The binder, a nanobody, covered a largely helical surface on a bacterial CRM domain-containing protein. Leucines and a tyrosine gave this surface a hydrophobic centre, bordered by polar and charged residues. All structures and binding outcomes described here came from computation, and none was measured.

Target sequence: MTLNKAQLKTLKQLSHHLEPIILMGGKGLTEAVHKEIDLALDSHELIKIKLSSKEKAEKELLAETICKKHDATLIAQIGHVITIYRKSQKPSDSEGA

Starting nanobody: QVQLQESGGGLVQPGGSLRLSCSASGSSISDYIMGWYRQALGKQRELVANILNAGTSYYIDSVKGRFTISRDNAKNMVYLQMNSLKPEDTAVYFCNALDIRPSTSDDGNEYWGQGTQVTVSS

Backbone model:
Amino acid sequence: MTLNKAQLKTLKQLSHHLEPIILMGGKGLTEAVHKEIDLALDSHELIKIKLSSKEKAEKELLAETICKKHDATLIAQIGHVITIYRKSQKPSDSEGA
Amino acid sequence: QVQLQESGGGLVQPGGSLRLSCSASGSSISDYIMGWYRQALGKQRELVANILNAGTSYYIDSVKGRFTISRDNAKNMVYLQMNSLKPEDTAVYFCNALDIRPSTSDDGNEYWGQGTQVTVSS
């Protein structure tokens, strides 16, 4: 269990007008895509990813794989697009000592 | 546990502007999704806008383009700039803080201010 109902509702509302910033291509979930996801989560915390698969089971596996790899929470999955959240791991401070 | 105090409400003519402020104490707002809600007389409280720490924000359609939410984590402040005010914007406006840290055992993750009245009347 990671987020409660109020947290999920709020993050879904925040995500409503977002466009996918990561579009998976035919090569799928490559190391380059993983690096893109990590950077996007650090910069934005809440992002949408357009998955490469059309099959429901494969989309669910991709979503689970992405969330586990990046320690992110699945907020929504609508069609080929997932919405994921990760609180920024590099806050604005540069490590004070 | 964050404590929230709103200010900046008042009486304004249609087409006017107001800037609401929310001062937070007890915790840094950097751990929270911050937001503004409003409740008009006889109506349910509704979301107006909210904002993530990273700056992503959402607005309901009726205020989009007229209202701007912002946050200043260094000052522990959240703002709502309200322009082109209409009589239908009349409501009590509440600051809201939602703790975004994962927890299944902590029901104390959402906090509210006392509210500030905004009245838009000719």

Residues were numbered sequentially along each chain, without an antibody numbering scheme. At the start, the binder's CDR1 set I33 against target T10, L11 and L14, and formed a salt bridge from D31 to target K87. CDR2 covered the target around L14, L18 and H44 to L46, while CDR3 lay over A6, Q7, T10, L11 and Y85. Every substitution was made in the binder and compared with the reference, meaning the best design up to that point.

## Step 1: L98I and P102F

With L98I and P102F in CDR3, the design ranked worse than the start, which remained the reference. L98 had rested on target A6, Q7 and T10, and P102 had only grazed T2 and L3. The variant could not be placed reliably on the target, so neither its new contacts nor the responsible substitution could be identified.

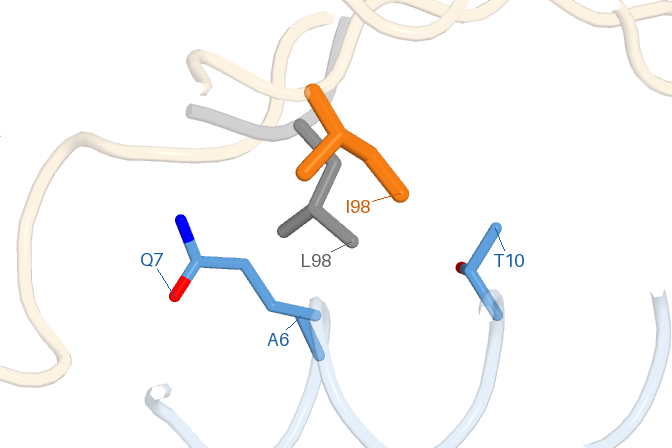
L98I beside target A6, Q7 and T10, with the old side chain in gray, the new one in orange and target residues in blue. The close-ups each come from a single predicted structure, whose polar contacts are dashed; the text counts only contacts that most of the models share.

## Step 2: I51L and N109R

I51L in CDR2 and N109R in CDR3 left computed binding about the same, and neither was kept. Both isoleucine and leucine at 51 only brushed target L14. N109 had been marginally in touch with target N4 and Q7, and arginine found no lasting partner, suggesting that little depended on those contacts.

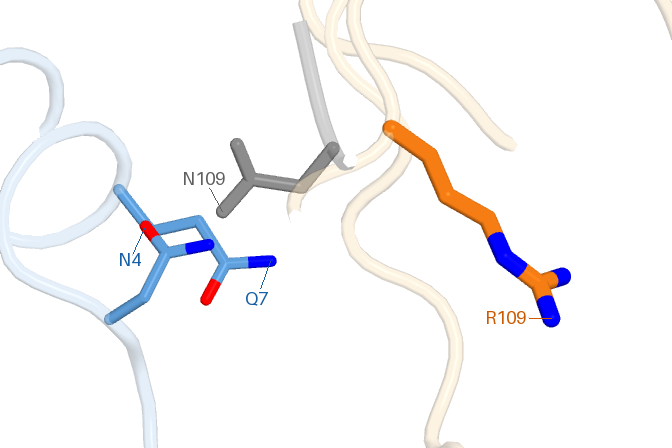
N109R with target N4 and Q7.

## Step 3: I33V and I100M

I33V in CDR1 together with I100M in CDR3 came out far ahead in the prediction and became the reference. The smaller valine kept target T10 and L14 but gave up L11. Methionine lay against target Q7, L11 and Y85, as isoleucine had. Hydrogen bonds also appeared from binder N50 to target Q13 and from the backbone of binder A54 to target E45.

A shorter side chain at 33 and a flexible, unbranched one at 100 may have let the binder settle more snugly, although their contributions were not separated.

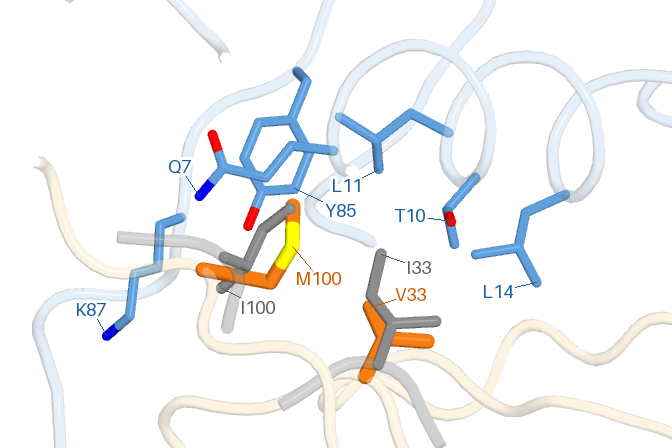
I100M and I33V among target Q7, T10, L11, L14, Y85 and K87.

## Step 4: N53S and D99N

Computed binding went down sharply with N53S in CDR2 and D99N in CDR3, and both were discarded. N53 had hydrogen-bonded to target E45, which the shorter serine scarcely reached. Position 99 kept its backbone hydrogen bond to target Q7. The missing bond to E45 was the visible explanation, but removing the charge at 99 could also have mattered.

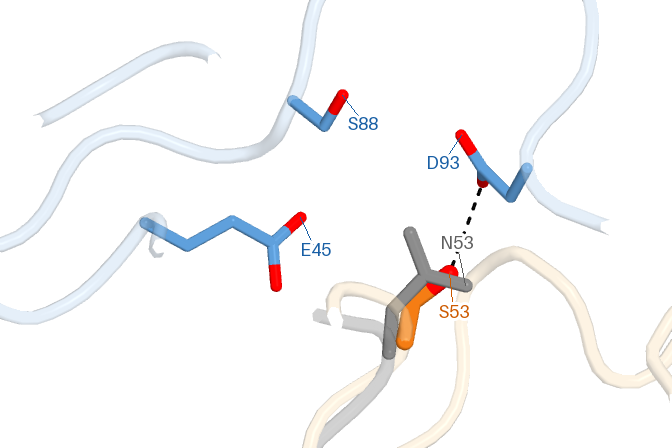
N53S with target E45, S88 and D93.

## Step 5: N53G and S105H

The pair N53G and S105H ranked far worse, leaving the reference unchanged. Glycine had no side chain to bond with target E45, and the bond from binder N50 to target Q13 also vanished. In CDR3, S105 had skimmed target N4, whereas histidine made no consistent contact. Both replacements of N53 thus pointed to the value of its amide, though neither was tested alone.

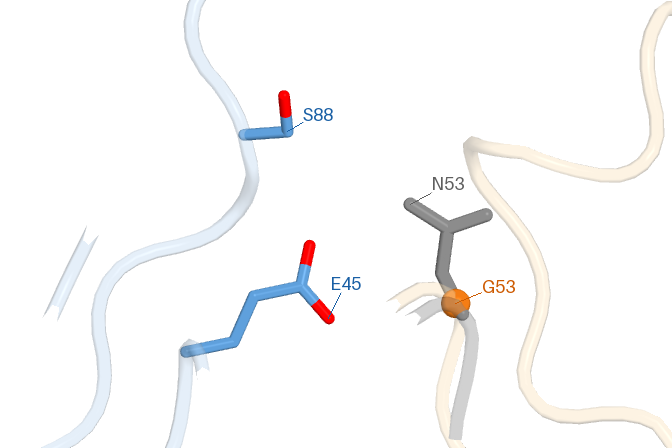
N53G near target E45 and S88.

## Step 6: L52P and L98E

L52P in CDR2 with L98E in CDR3 was predicted to diminish binding greatly and was dropped. L52 had sat against target L14 and L46, and L98 against A6, Q7 and T10. No dependable binding arrangement emerged for the variant. Proline could have distorted CDR2, and glutamate could have put a charge where a nonpolar group fitted.

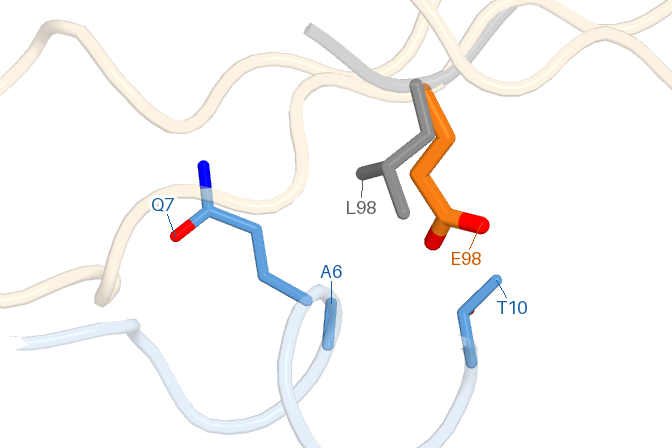
L98E with target A6, Q7 and T10, the variant overlaid on the earlier design's pose.

## Step 7: D106E

D106E alone ranked level with the reference and was not adopted. This CDR3 aspartate had made only glancing contact with target N4, and the longer glutamate held none steadily, as might be expected at the edge of an interface.

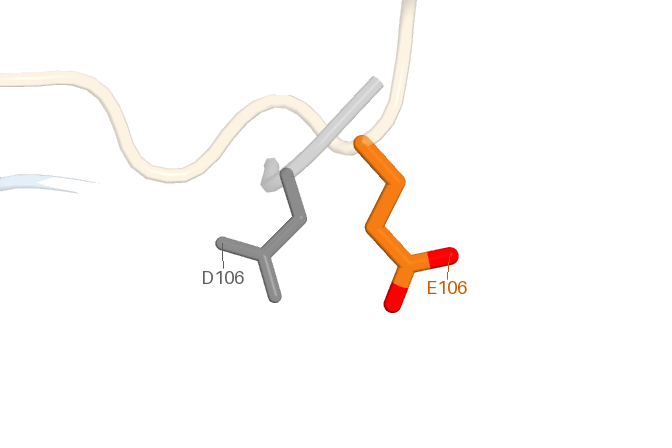
D106E, with the old binder overlaid on the new pose and no target residue near enough to draw.

## Step 8: I51V and A54R

Two CDR2 substitutions, I51V and A54R, were predicted to boost binding and entered the reference. Position 51 went from no stable contact to a light touch on target L14. A54 had lain against target H44 and E45, with a backbone hydrogen bond to E45. Arginine lost that bond but stretched along S43, H44 and E45 and hydrogen-bonded to the backbone of target D42. Binder M100 also gained contact with target K87.

A long, positive side chain plausibly suited this acidic stretch, making arginine the likelier contributor, though it was not tested separately.

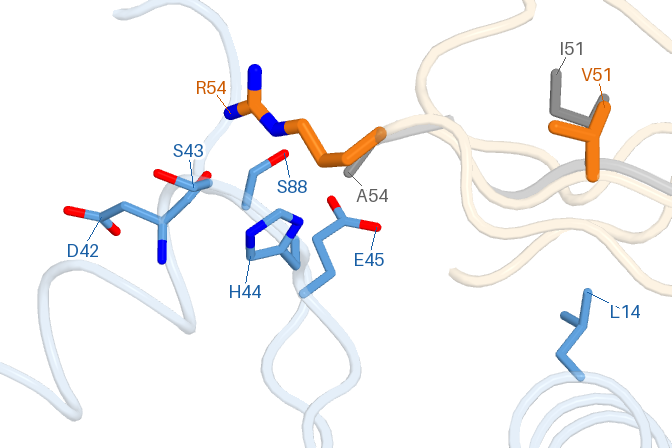
A54R and I51V with target L14, D42, S43, H44, E45 and S88.

## Step 9: R54S and L98F

Combining R54S with L98F put the design far behind in the prediction, so the reference stood. Serine hydrogen-bonded to the backbone of target H44 and restored the bond from its own backbone to E45, but no longer reached D42 or S43. L98 had contacted target A6 and T10, while phenylalanine contacted A6 and Q7. Either arginine's lost reach or the ring's poor fit beside T10 could have been costly.

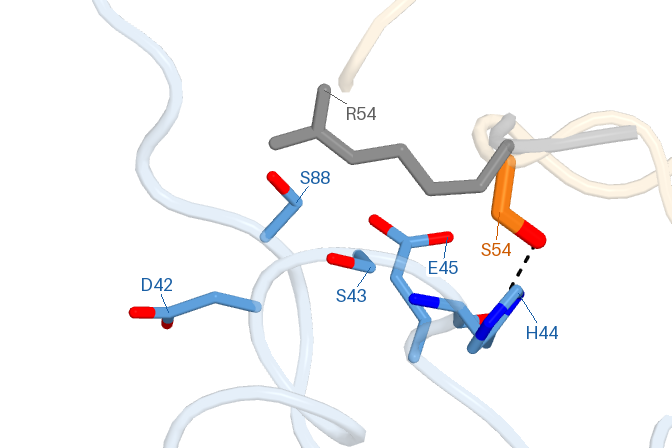
R54S alongside target D42, S43, H44, E45 and S88.

## Step 10: M100W

M100W by itself was far inferior by the score and was set aside. Methionine had contacted target Q7, L11, Y85 and K87. Tryptophan kept Q7 and L11, added T10 and hydrogen-bonded to Y85, but left K87. Binder D31 lost its contact and salt bridge with K87, and binder V33 lost target T10.

New contacts formed from binder R54 to target S88 and the P91 backbone, and from binder T56 to the H44 backbone, but evidently did not compensate. The rigid ring seemed to crowd CDR1 away from its partners.

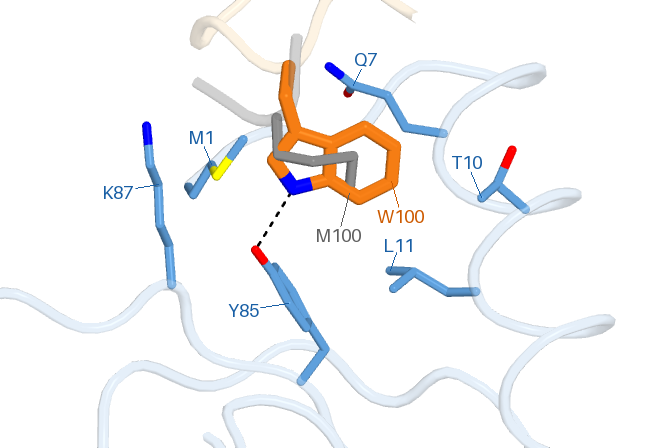
M100W with target M1, Q7, T10, L11, Y85 and K87.

## Step 11: L98I and T104S

Computed binding fell with L98I and T104S in CDR3, and neither was carried forward. Isoleucine retained target T10 but lost A6, and the hydrogen bond from binder N53 to target E45 disappeared. Neither residue at 104 engaged the target consistently. Suspicion therefore fell on isoleucine, whose branch close to the backbone may have fitted the target helix less well.

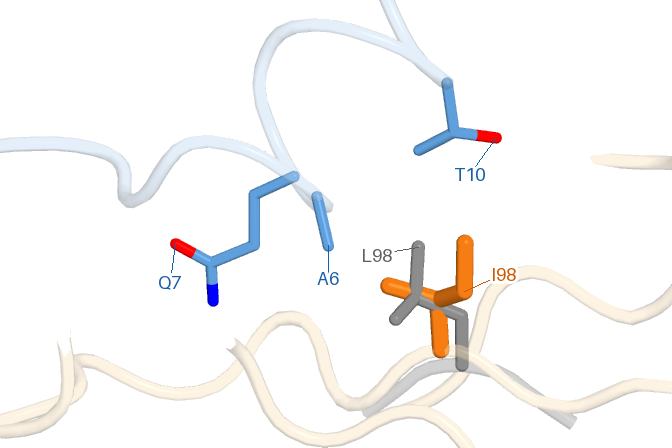
L98I against target A6, Q7 and T10.

## Step 12: T56I

The single CDR2 substitution T56I ranked better and became the reference. Threonine had contacted target L14 and L18, and isoleucine held both while adding L46. Exchanging a hydroxyl for a larger hydrocarbon group probably covered this cluster of leucines more completely.

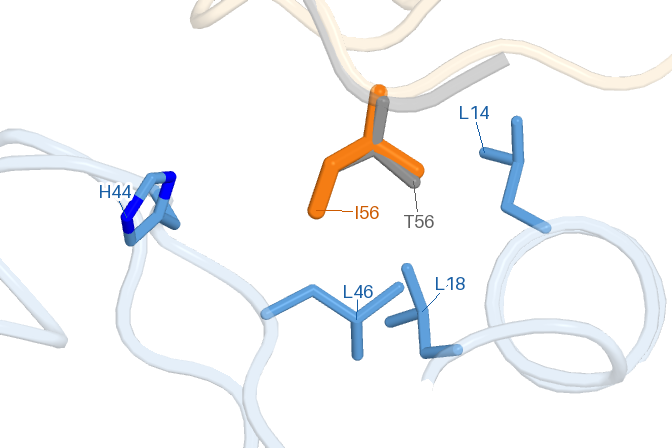
T56I with target L14, L18, H44 and L46.

## Step 13: D106E and N109S

D106E with N109S made no clear difference to the prediction, and the reference was retained. Glutamate leaned on target N4, which aspartate had only brushed. Serine at 109 touched N4 faintly, where asparagine had had no regular partner. Binder N53, meanwhile, lost its close packing against target E45.

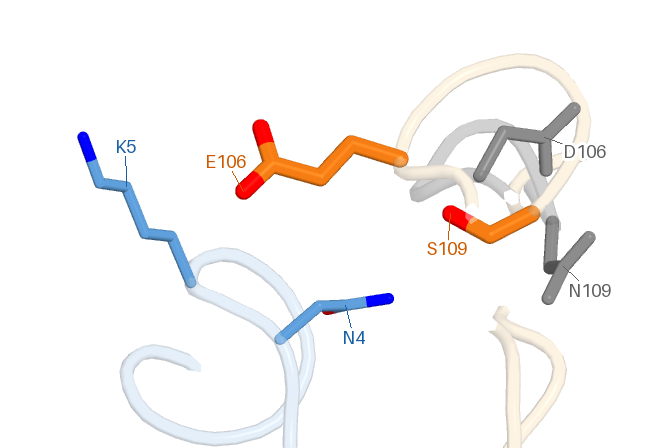
D106E and N109S near target N4 and K5.

## Step 14: D106E

Tried alone on the current reference, D106E again ranked about the same and was left out. Glutamate once more made fuller contact with target N4, while binder L52 lost target Y85. Extra contact at this polar rim appeared to bring no net benefit.

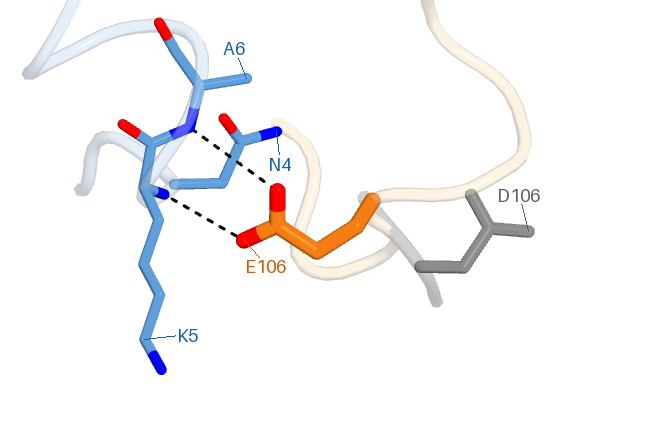
D106E with target N4, K5 and A6, the old binder overlaid on the new pose.

## Step 15: T104V

T104V left computed binding essentially unchanged and was not kept. Neither threonine nor the similarly sized valine made lasting contact with the target, so the added hydrophobicity apparently had nothing to act on.

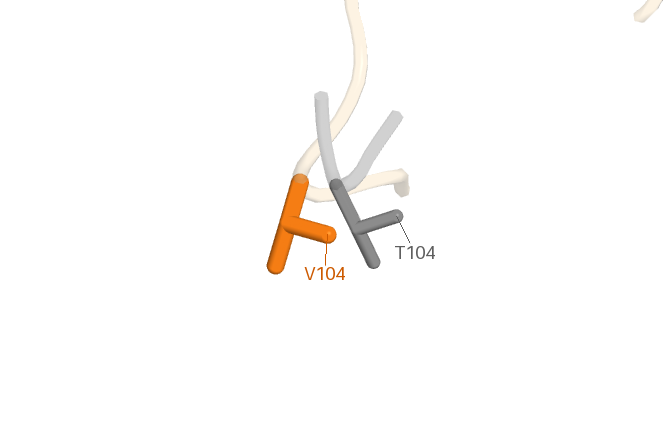
T104V, with no target residue close enough to be shown.

## Step 16: L98W and R101K

L98W and R101K in CDR3 came out far behind in the prediction and were discarded. Tryptophan kept target A6 but lost T10. The backbone hydrogen bond from R101 to target Q7 disappeared, with lysine only grazing Q7 and K87. The binder shifted, bringing its P102 onto target M1 and taking its I56 off target L14. The bulky ring may have forced this movement, but lysine's part could not be excluded.

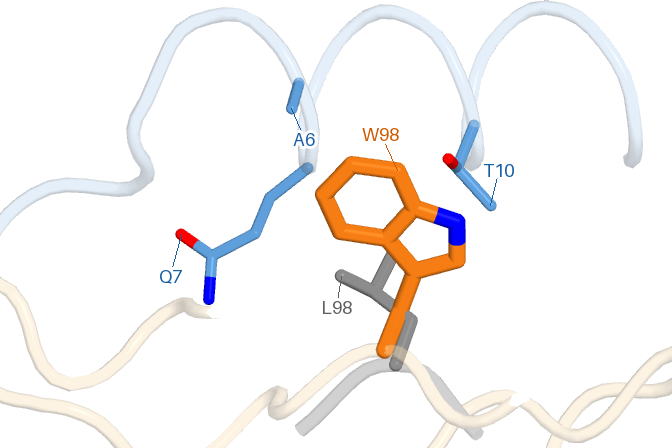
L98W beside target A6, Q7 and T10.

## The final design

The best design overall came from step 12 and carried I33V, I51V, A54R, T56I and I100M. It ranked far better than the start, and its interface was predicted with confidence.

Final nanobody: QVQLQESGGGLVQPGGSLRLSCSASGSSISDYVMGWYRQALGKQRELVANVLNRGISYYIDSVKGRFTISRDNAKNMVYLQMNSLKPEDTAVYFCNALDMRPSTSDDGNEYWGQGTQVTVSS

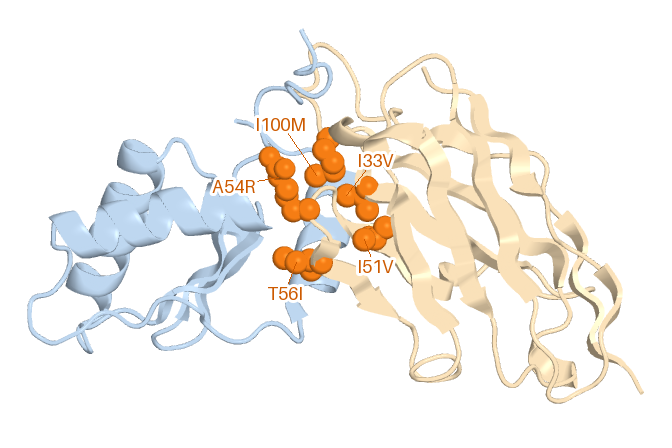
The final complex, with the target in pale blue, the binder in pale orange and side chains that differ from the start as orange spheres.

## What the target wanted

The predictions favored aliphatic side chains over the hydrophobic centre. Binder V33 covered target T10 and L14, while L52 and I56 gathered around L14 and L46, with Y58 alongside on Q13, L14 and H17. Flexible M100 spanned target Q7, L11, Y85 and K87. Leucine was preferred at 98, against target A6 and T10, although every alternative came with a second substitution.

Around that centre, the predictions favored specific polar pairings: binder D31 with target K87, N50 with Q13, N53 with E45, and the long R54 with S88 and the D42 backbone. The binder's backbone at 99 and 101 held target Q7.

They disfavored tryptophan at 100, as well as designs that shortened 53 or 54, put proline at 52, or placed an aromatic, acidic or beta-branched residue at 98. The changes tried at 104, 106 and 109 offered no predicted gain.